# Reading an antibody interface with the NUDIX hydrolase YjhB

## The starting design

The starting design is an antibody Fv, a pair of variable domains, set against the ADP-ribose pyrophosphatase YjhB of the NUDIX family. All structures and outcomes here come from computer prediction, and none has been measured in an assay.

Target sequence: MSVRVTGVVIEDGHVLLLDQDTGGGRSWSLPGGKVEAGETLAGALVREMREETGAEVEVGRLLYVCDHVPAGVVHITFEARRVGGVLGDVAGTDTRPIRAVAFVALADLPGLGFGERFVELARAGFPGAGSYMGEKAAIGL

Starting design: VH: QVQLVQSGAEVKKPGSSVKVSCKASGGSIGNIGVSWVRQAPGQGLEWMGGIDTFNGDANYAQKFQGRVTITADESSAYMELSSLRSEDTAVYYCATLALKKKRVLKFYWGQGTLVTVSS VL: DIQMTQSPSTLSASVGDRVTITCRASQNIRKYLAWYQQKPGKAPNLLIYKASSLQTGVPSRFSGSGSGTEFTLTISSLQPDDLATYYCQQRLGPYTFGQGTKVEVK

The two are predicted to dock like this:
């Protein structure tokens, strides 16, 4: 079982997402990735945000810890704040096919495959931050 | 060079299930996405669903929701279609879209698997 | 699911002709559209991805254009090797194909 960290960056009611086409279906997801040997959780998130989005971030609160059983991972979600970088400037670092970044309005997330629960949690300021929330789908991810 | 090799042709009775496999030759399937597409005789292409083998998430076309299950392991992807009917007679393809680290975009199709549903 | 409508369903043209095939989406799909060529008895081949990007190894006589809801595949000078059925596919939501356009040479 591996650990995956993801970041929630919200600006003006819009969340930073990856827009990916892997050949298995178009996927909209929070930026993030697997924690590598020798990394802290926050260090891995900063690295993944840079690699996937071009953003430099400061890591904020731990929001939720979940299982993602189909992928065999512990899914850990952090709040993060953009402090620099150029969004989309990832040439040479992108290891996934056809990737883009976008800020997406929270109200539009259900149309992109997110559960309404995630929108509810985000609008409520992520209540119970730091909690284990069960399977990833339980928080609408 | 990646090739997708599919399991062999099958003949099935109505009401049964079929499971078609798709293996990436000389490599791992586990870091590429796999789509399943079918084509009935004389008809067009129909996307059934796919799996992002990086994060394990499967997506399905509305028409097949509830009848199709798509899974993967490190070497292969699988498509299982249940409650077969004669109109499910088709060639079933797996396909992937992959970006190699040298920025060469490749899209690979398997050779196709004929599934015939008849009594 | 997003519906994709191709026109024409069948097209007959002479070698050397400029051929255009149109694909319309039922909603805005930005540039998330691919074009495929399929010859009888063979799996499809990708020609164009992201509406206008030519796949490696595809002849330069093929081009794609459009965004939003309307897209075009153009063959600038039809060759005998271009006899095939052509499909568009949207890749924004759960993927869907157009019904296909069969290209025949007069």
């Amino acid at each position: 079982m591996s650990v995956r960290v993801t970041g929630v960056v919200i600006e003006d009611g819009h969340v930073l997402l990856l827009d990916q086409d892997t050949g298995g279906g178009r996927s909209w997801s929070l930026p993030g990735g697997k924690v590598e040997a020798g990394e802290t959780l926050a260090g891995a998130l900063v690295r993944e945000m840079r690699e996937e989005t071009g953003a430099e971030v400061e890591v904020g609160r731990l929001l939720y810890v979940c299982d993602h059983v189909p992928a065999g991972v512990v899914h850990i979600t952090f709040e993060a704040r953009r402090v620099g970088g150029v969004l989309g400037d990832v040439a040479g670092t992108d290891t996934r096919p056809i990737r883009a970044v976008a800020f997406v309005a929270l109200a539009d997330l259900p149309g992109l495959g997110f559960g309404e629960r995630f929108v509810e949690l985000a609008r409520a300021g992520f209540p119970g931050a730091g909690s284990y929330m069960g399977e990833k789908a339980a928080i609408g991810l | 060079q990646v090739q997708l090799v599919q399991s062999g042709a099958e003949v099935k009775k109505p009401g049964s299930s079929v499971k078609v496999s798709c293996k990436a030759s000389g490599g791992s399937i586990g870091n590429i996405g796999v789509s399943w597409v079918r084509q009935a005789p004389g008809q067009g292409l129909e996307w059934m669903g796919g799996i992002d083998t990086f994060n394990g998430d499967a997506n399905y076309a509305q028409k097949f929701q509830g009848r199709v299950t798509i899974t993967a392991d490190e070497s292969s992807a699988y498509m299982e279609l249940s409650s077969l009917r004669s109109e499910d007679t088709a060639v079933y393809y797996c396909a992937t879209l992959a970006l190699k680290k040298k920025r060469v975009l490749k899209f690979y199709w398997g050779q196709g698997t004929l599934v015939t549903v008849s009594s | 699911d997003i519906q994709m409508t191709q026109s024409p369903s069948t097209l007959s043209a002479s070698v050397g002709d400029r051929v255009t095939i149109t694909c319309r989406a039922s909603q805005n799909i930005r540039k998330y559209l691919a074009w495929y060529q399929q010859k009888p008895g063979k799996a499809p081949n990708l020609l164009i991805y992201k509406a206008s990007s030519l796949q490696t190894g595809v002849p330069s006589r093929f081009s794609g254009s459009g965004s939003g809801t309307e897209f075009t595949l153009t063959i600038s000078s039809l060759q005998p090797d271009d006899l095939a059925t052509y499909y568009c596919q949207q890749r924004l939501g759960p993927y869907t194909f157009g019904q296909g356009t069969k290209v025949e040479v007069k």

Numbering runs sequentially along each chain, without a standard antibody scheme.

The Fv sits mainly on two target loops. The first runs from Asp21 to Arg26 and is rich in glycine, which leaves its backbone accessible. Heavy-chain Gly33, Ser35 and Ile51 hydrogen-bond to that backbone, while light-chain Arg91 and Tyr95 engage the Asp21 side chain. On the second loop, heavy-chain Leu97, Leu99 and Leu105 cover the stretch from Arg96 to Ile98, and heavy-chain Asp52 forms a salt bridge with Arg96.

Each mutant is compared with the working design, the best one so far.

## Light-chain R30Y

The R30Y mutant, altered in CDR-L1, is predicted to bind about as well as the start. Arg30 has no lasting contact with the target, whereas the tyrosine hydrogen-bonds to the target's Asp108 and Ala105 backbone. New hydrogen bonds need not bring a gain, perhaps because exposed polar groups are already well served by water. The mutation is dropped.

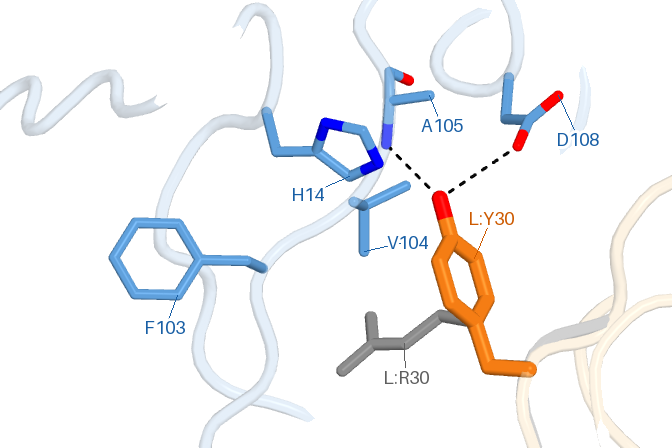
Light-chain R30Y near target Ala105 and Asp108, with the old binder overlaid on the new pose, the old side chain gray, the new one orange and target residues blue. Here and below, any dashes link polar atoms that lie close in one sampled model; the text counts only contacts that most of the models share.

## Heavy-chain S35L and G56F

Combining S35L in CDR-H1 with G56F in CDR-H2 leaves predicted binding essentially unchanged. Phe56 rests against the target's His68, Pro70 and Ala71, where glycine only grazed Pro70. Leu35, however, lacks the hydroxyl that bonded to the target's Gly23 backbone, and the pose moves. Gains and losses may cancel, and neither mutation is kept.

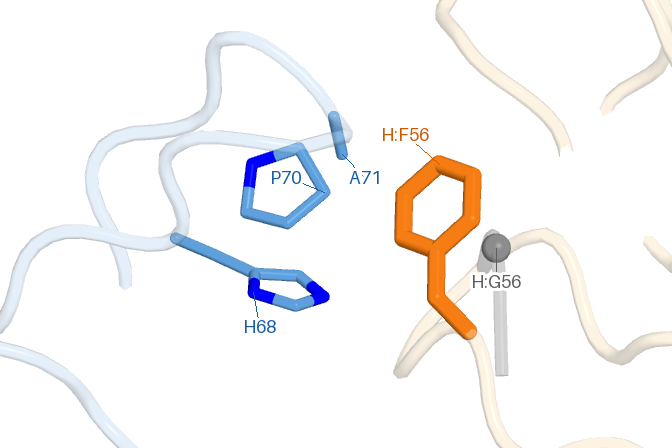
Heavy-chain G56F beside target His68, Pro70 and Ala71.

## Heavy-chain L97W and L99A

With L97W and L99A in CDR-H3, the mutant is neither a better nor a poorer predicted binder. Trp97 gives up leucine's contacts with target Asp21, Gly23 and Ile98 and lies against Pro97, which the short Ala99 no longer reaches. In the shifted pose, the large ring seems to take over part of Leu99's job. Both leucines stay.

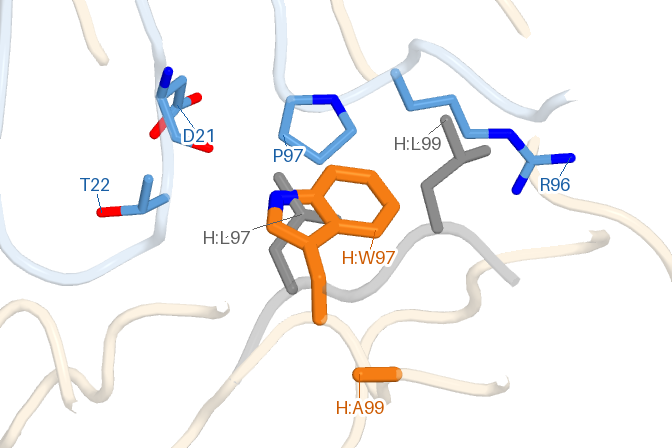
Heavy-chain L97W and L99A near target Asp21, Thr22, Arg96 and Pro97, with the old binder overlaid on the new pose.

## Light-chain R30K and R91P

R30K in CDR-L1 and R91P in CDR-L3 together give a poorer predicted binder. The mutant cannot be placed reliably on the target, so only the old contacts guide us. Arg30 has no stable partner, but Arg91 forms a salt bridge with target Asp21 and a backbone hydrogen bond to Arg26. Proline has neither a charge nor a backbone NH, making it the likelier cause, though it is not tested alone. The pair is discarded.

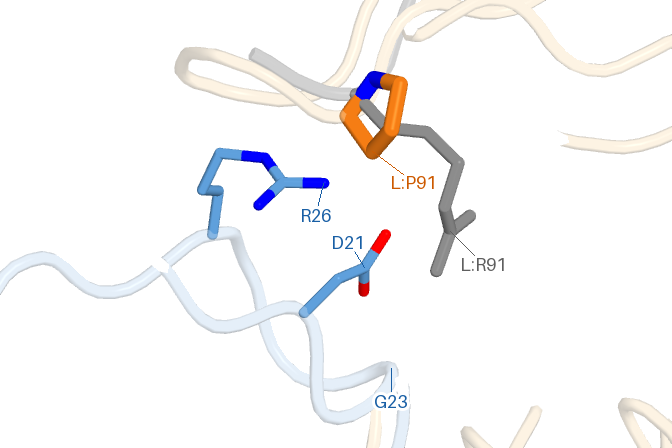
Light-chain R91P near target Asp21, Gly23 and Arg26, with the mutant overlaid on the earlier pose.

## Heavy-chain D52N and light-chain Y32G

Pairing heavy-chain D52N with light-chain Y32G makes little difference to predicted binding. In CDR-H2, neutral Asn52 still touches target Thr22 but loses the salt bridge to Arg96. In CDR-L1, Gly32 loses tyrosine's hydrogen bond to target Asp19 and its packing against Arg26. The Fv resettles with heavy-chain Asn59 against target Gly24 and Gly25, which may compensate. The start remains the working design.

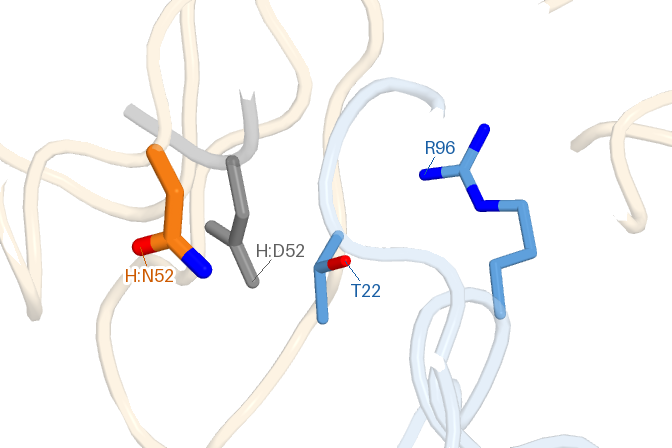
Heavy-chain D52N beside target Thr22 and Arg96.

## Heavy-chain A98I and light-chain Y32F

Heavy-chain A98I with light-chain Y32F yields a far better predicted binder. Ala98 in CDR-H3 only brushes target Pro97, and Ile98 has no persistent target contact. Phe32 keeps the ring but lacks the hydroxyl that bonded to target Asp19, and it now lies against Arg99 instead of Arg26.

The pose changes too: heavy-chain Ile32 meets target Thr22 and Pro97, and heavy-chain Arg103 makes a backbone hydrogen bond with Thr95. Losing the hydroxyl may free the Fv to settle differently, or Ile98 may reshape its loop. Neither can take sole credit, and both enter the working design.

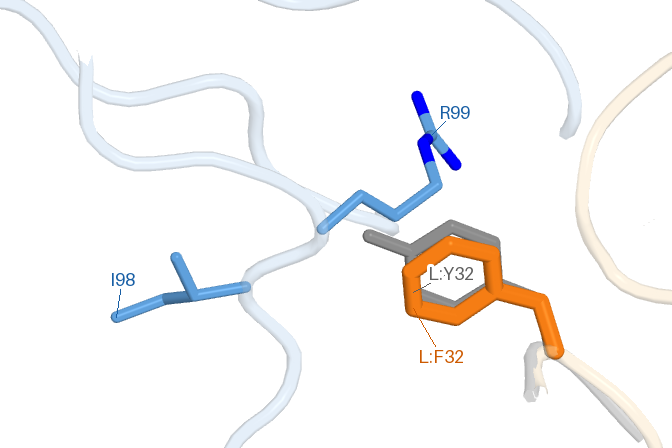
Light-chain Y32F beside target Ile98 and Arg99, with the old binder overlaid on the new pose.

## Heavy-chain L99I

On this background, L99I in CDR-H3 is predicted to bind about equally well. Either isomer offers a hydrophobic surface to the ring of target Pro97. As the pose moves, heavy-chain Ile32 and Arg103 lose their new contacts and heavy-chain Phe54 reaches target Lys34, with no clear net effect. Leu99 is retained.

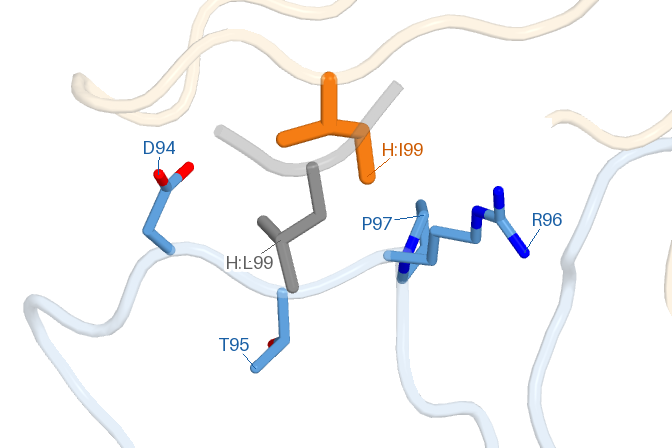
Heavy-chain L99I beside the target loop from Asp94 to Pro97.

## Heavy-chain N55H

N55H in CDR-H2 produces a much better predicted binder. Asn55 only skims target Ser27 in the working design, whereas histidine packs against Arg26 and hydrogen-bonds to Lys136. Nearby, heavy-chain Asp52 gains contact with target Gly25 and Arg26, and heavy-chain Phe54 makes a backbone hydrogen bond with His68.

Histidine plausibly suits this basic patch because its flat ring can lie against arginine and, when neutral, accept a hydrogen bond from lysine. His55 joins the working design.

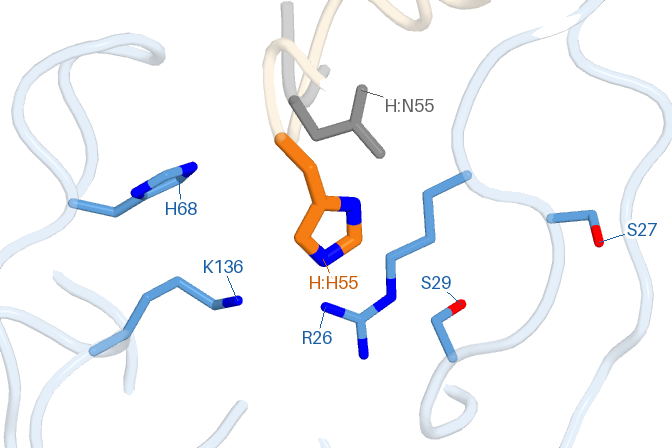
Heavy-chain N55H among target Arg26, Ser27, Ser29, His68 and Lys136.

## Heavy-chain I32S

The CDR-H1 mutant I32S is a far poorer predicted binder. Isoleucine packs against target Thr22, while the small, polar serine only grazes Arg96. The pose slips, and heavy-chain Arg103 and light-chain Lys50 lose their hold on target Thr95 and Arg96. A restored salt bridge from heavy-chain Asp52 to Arg96 does not make up for this. Ile32 probably helps seat the Fv, and it stays.

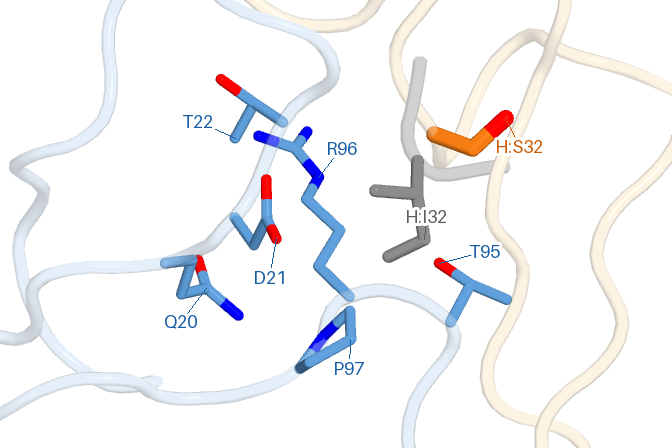
Heavy-chain I32S near target Gln20 to Thr22 and Thr95 to Pro97.

## Heavy-chain L99I and light-chain F32Y

When heavy-chain L99I is joined by the light-chain reversion F32Y, predicted binding falls sharply. Ile99 still touches target Pro97, but Tyr32 leaves Arg99 for its original partners, Asp19 and Arg26. Other starting contacts return, while heavy-chain Ile32, Trp47 and Asp52 lose packing on the glycine-rich loop. The hydroxyl may draw the Fv toward its old pose, although Ile99 could also be responsible. Neither is kept.

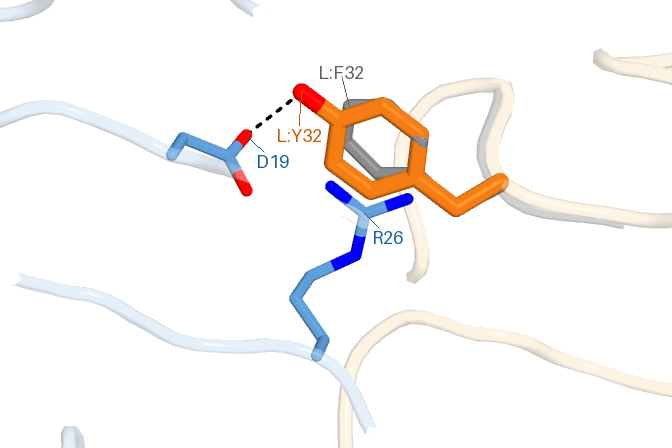
Light-chain F32Y beside target Asp19 and Arg26, with the old binder overlaid on the new pose.

## Heavy-chain G50R and light-chain F32W

Heavy-chain G50R plus light-chain F32W makes a much poorer predicted binder, for which no dependable pose emerges. Gly50 in CDR-H2 lies just against target Gly23 to Gly25, where arginine would probably be crowded. Tryptophan might also fit less well than phenylalanine against target Arg99. The effects cannot be separated, and both mutations are dropped.

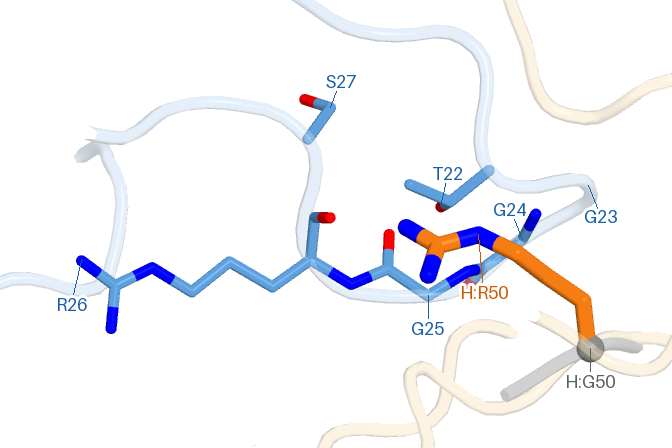
Heavy-chain G50R near the target stretch from Thr22 to Ser27, with the mutant overlaid on the earlier pose.

## Heavy-chain T53L

After T53L in CDR-H2, predicted binding is much as before. Threonine has no regular target contact, and leucine only brushes target Ala71, so the added hydrophobic surface has little to cover. Neighboring residues trade contacts along the glycine-rich loop without evident benefit. Thr53 remains.

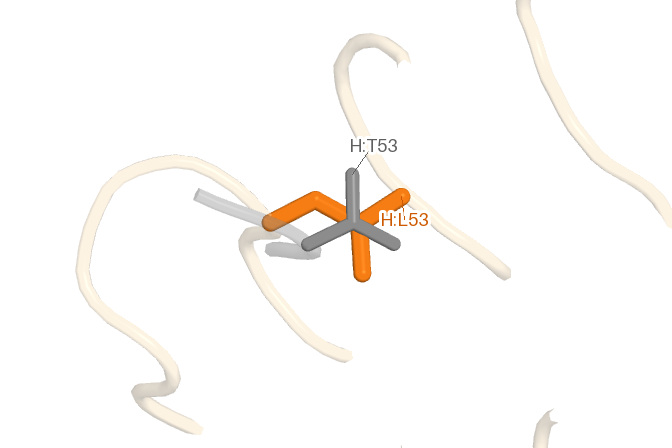
Heavy-chain T53L, with no target residue close enough to be drawn.

## Heavy-chain L99I in the presence of His55

Made alone in the current working design, L99I gives a far poorer predicted binder. Packing on target Pro97 persists, so the local contact does not explain the drop. Farther away, heavy-chain Phe54 leaves target His68 and Ala71, and heavy-chain His55 loses its bond to Lys136.

Isoleucine branches closer to the backbone, which may subtly disturb an arrangement that arrived with His55. That would explain why the same mutation was tolerated earlier. It also means the loss with L99I and F32Y cannot be pinned on tyrosine. Leu99 stays.

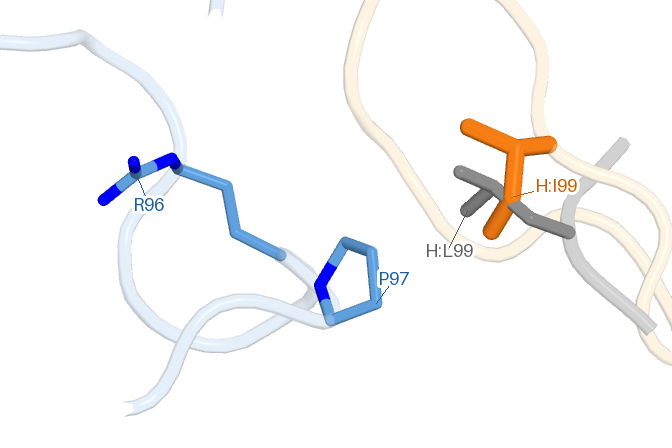
Heavy-chain L99I beside target Arg96 and Pro97.

## Light-chain G93A

G93A in CDR-L3 has no appreciable effect on predicted binding. Glycine makes no sustained target contact, and the added methyl group only just reaches target Arg99. There appears to be room for it but little to gain, so it is not carried forward.

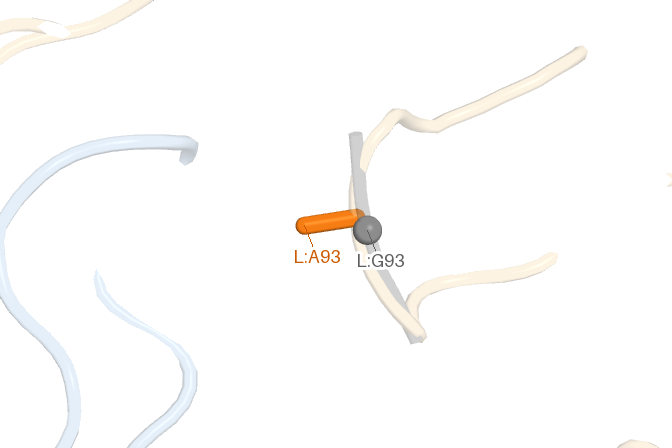
Light-chain G93A, with no target residue near enough to be shown.

## Heavy-chain R103K and light-chain F32Y

The mutant carrying heavy-chain R103K and light-chain F32Y is a substantially poorer predicted binder. Arg103 in CDR-H3 makes a backbone hydrogen bond with target Thr95 and packs against Arg96 despite their like charges, as flat guanidinium groups can. Lysine merely rests against Thr95. Tyr32 leaves target Arg99 and only skims Ala100, and the pose shifts. Either change could be to blame, and neither is kept.

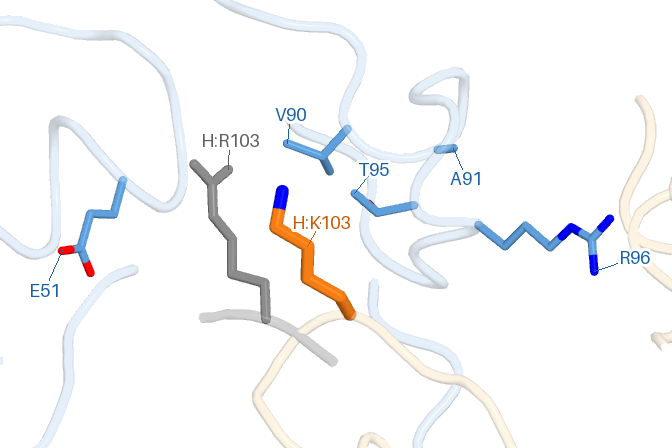
Heavy-chain R103K near target Thr95 and Arg96, with Glu51, Val90 and Ala91 also drawn.

## Light-chain S53T and R91K

S53T in CDR-L2 with R91K in CDR-L3 lowers predicted binding greatly and leaves the pose uncertain. Ser53 only grazes target Thr93 to Thr95, whereas Arg91 packs against Asp21, forms a salt bridge with it and makes a backbone hydrogen bond with Arg99. Lysine keeps the charge but not arginine's forked hydrogen-bonding head. As with R91P, this points to a need for arginine, though the accompanying mutation prevents a firm conclusion. Both are discarded.

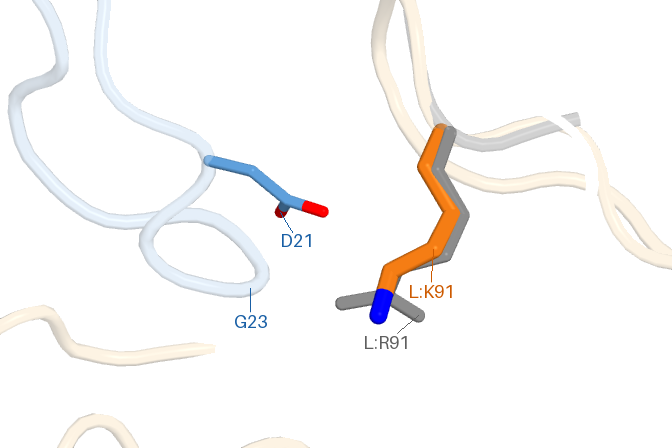
Light-chain R91K near target Asp21 and Gly23, with the mutant overlaid on the earlier pose.

## The final design

The best design carries heavy-chain N55H and A98I with light-chain Y32F. It is a far better predicted binder than the start, and its interface is modelled with confidence.

Final design: VH: QVQLVQSGAEVKKPGSSVKVSCKASGGSIGNIGVSWVRQAPGQGLEWMGGIDTFHGDANYAQKFQGRVTITADESSAYMELSSLRSEDTAVYYCATLILKKKRVLKFYWGQGTLVTVSS VL: DIQMTQSPSTLSASVGDRVTITCRASQNIRKFLAWYQQKPGKAPNLLIYKASSLQTGVPSRFSGSGSGTEFTLTISSLQPDDLATYYCQQRLGPYTFGQGTKVEVK

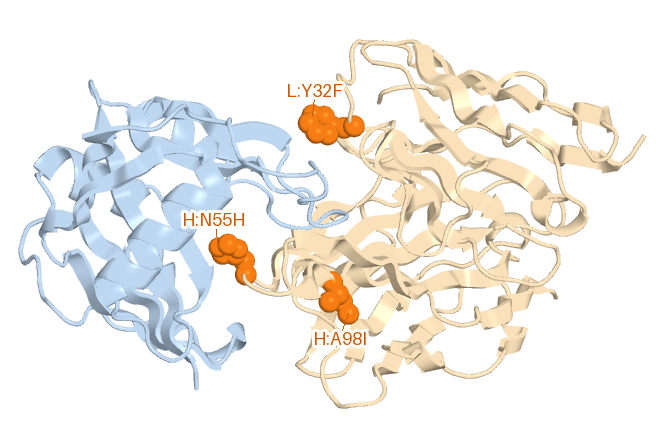
The final complex, with the target pale blue, the binder pale orange and the side chains that differ from the start as orange spheres.

## What the target wants from a binder

At the target's glycine-rich loop, the predictions favor a close fit with polar partners. Light-chain Arg91 and Tyr95 engage Asp21, heavy-chain Ser35, Trp47 and Asn59 bond to the loop backbone, and hydrophobic heavy-chain Ile32 covers Thr22. Beside this loop, heavy-chain His55 links target Arg26 and Lys136, while heavy-chain Phe54 fills a patch around His68 and Ala71.

At the second loop, they favor heavy-chain Leu99 on target Pro97, heavy-chain Arg103 along Thr95 and Arg96, and light-chain Lys31 and Lys50 opposite acidic Asp94. Light-chain Phe32 against target Arg99 is favored as part of a pair with heavy-chain Ile98.

The predictions argue most directly against serine at heavy-chain 32 and, once His55 is present, isoleucine at heavy-chain 99. Paired mutations also counsel caution about replacing light-chain Arg91 or heavy-chain Arg103, enlarging heavy-chain Gly50, or exchanging light-chain Phe32 for tyrosine or tryptophan. Even a conservative substitution needs to be judged in the design that will carry it.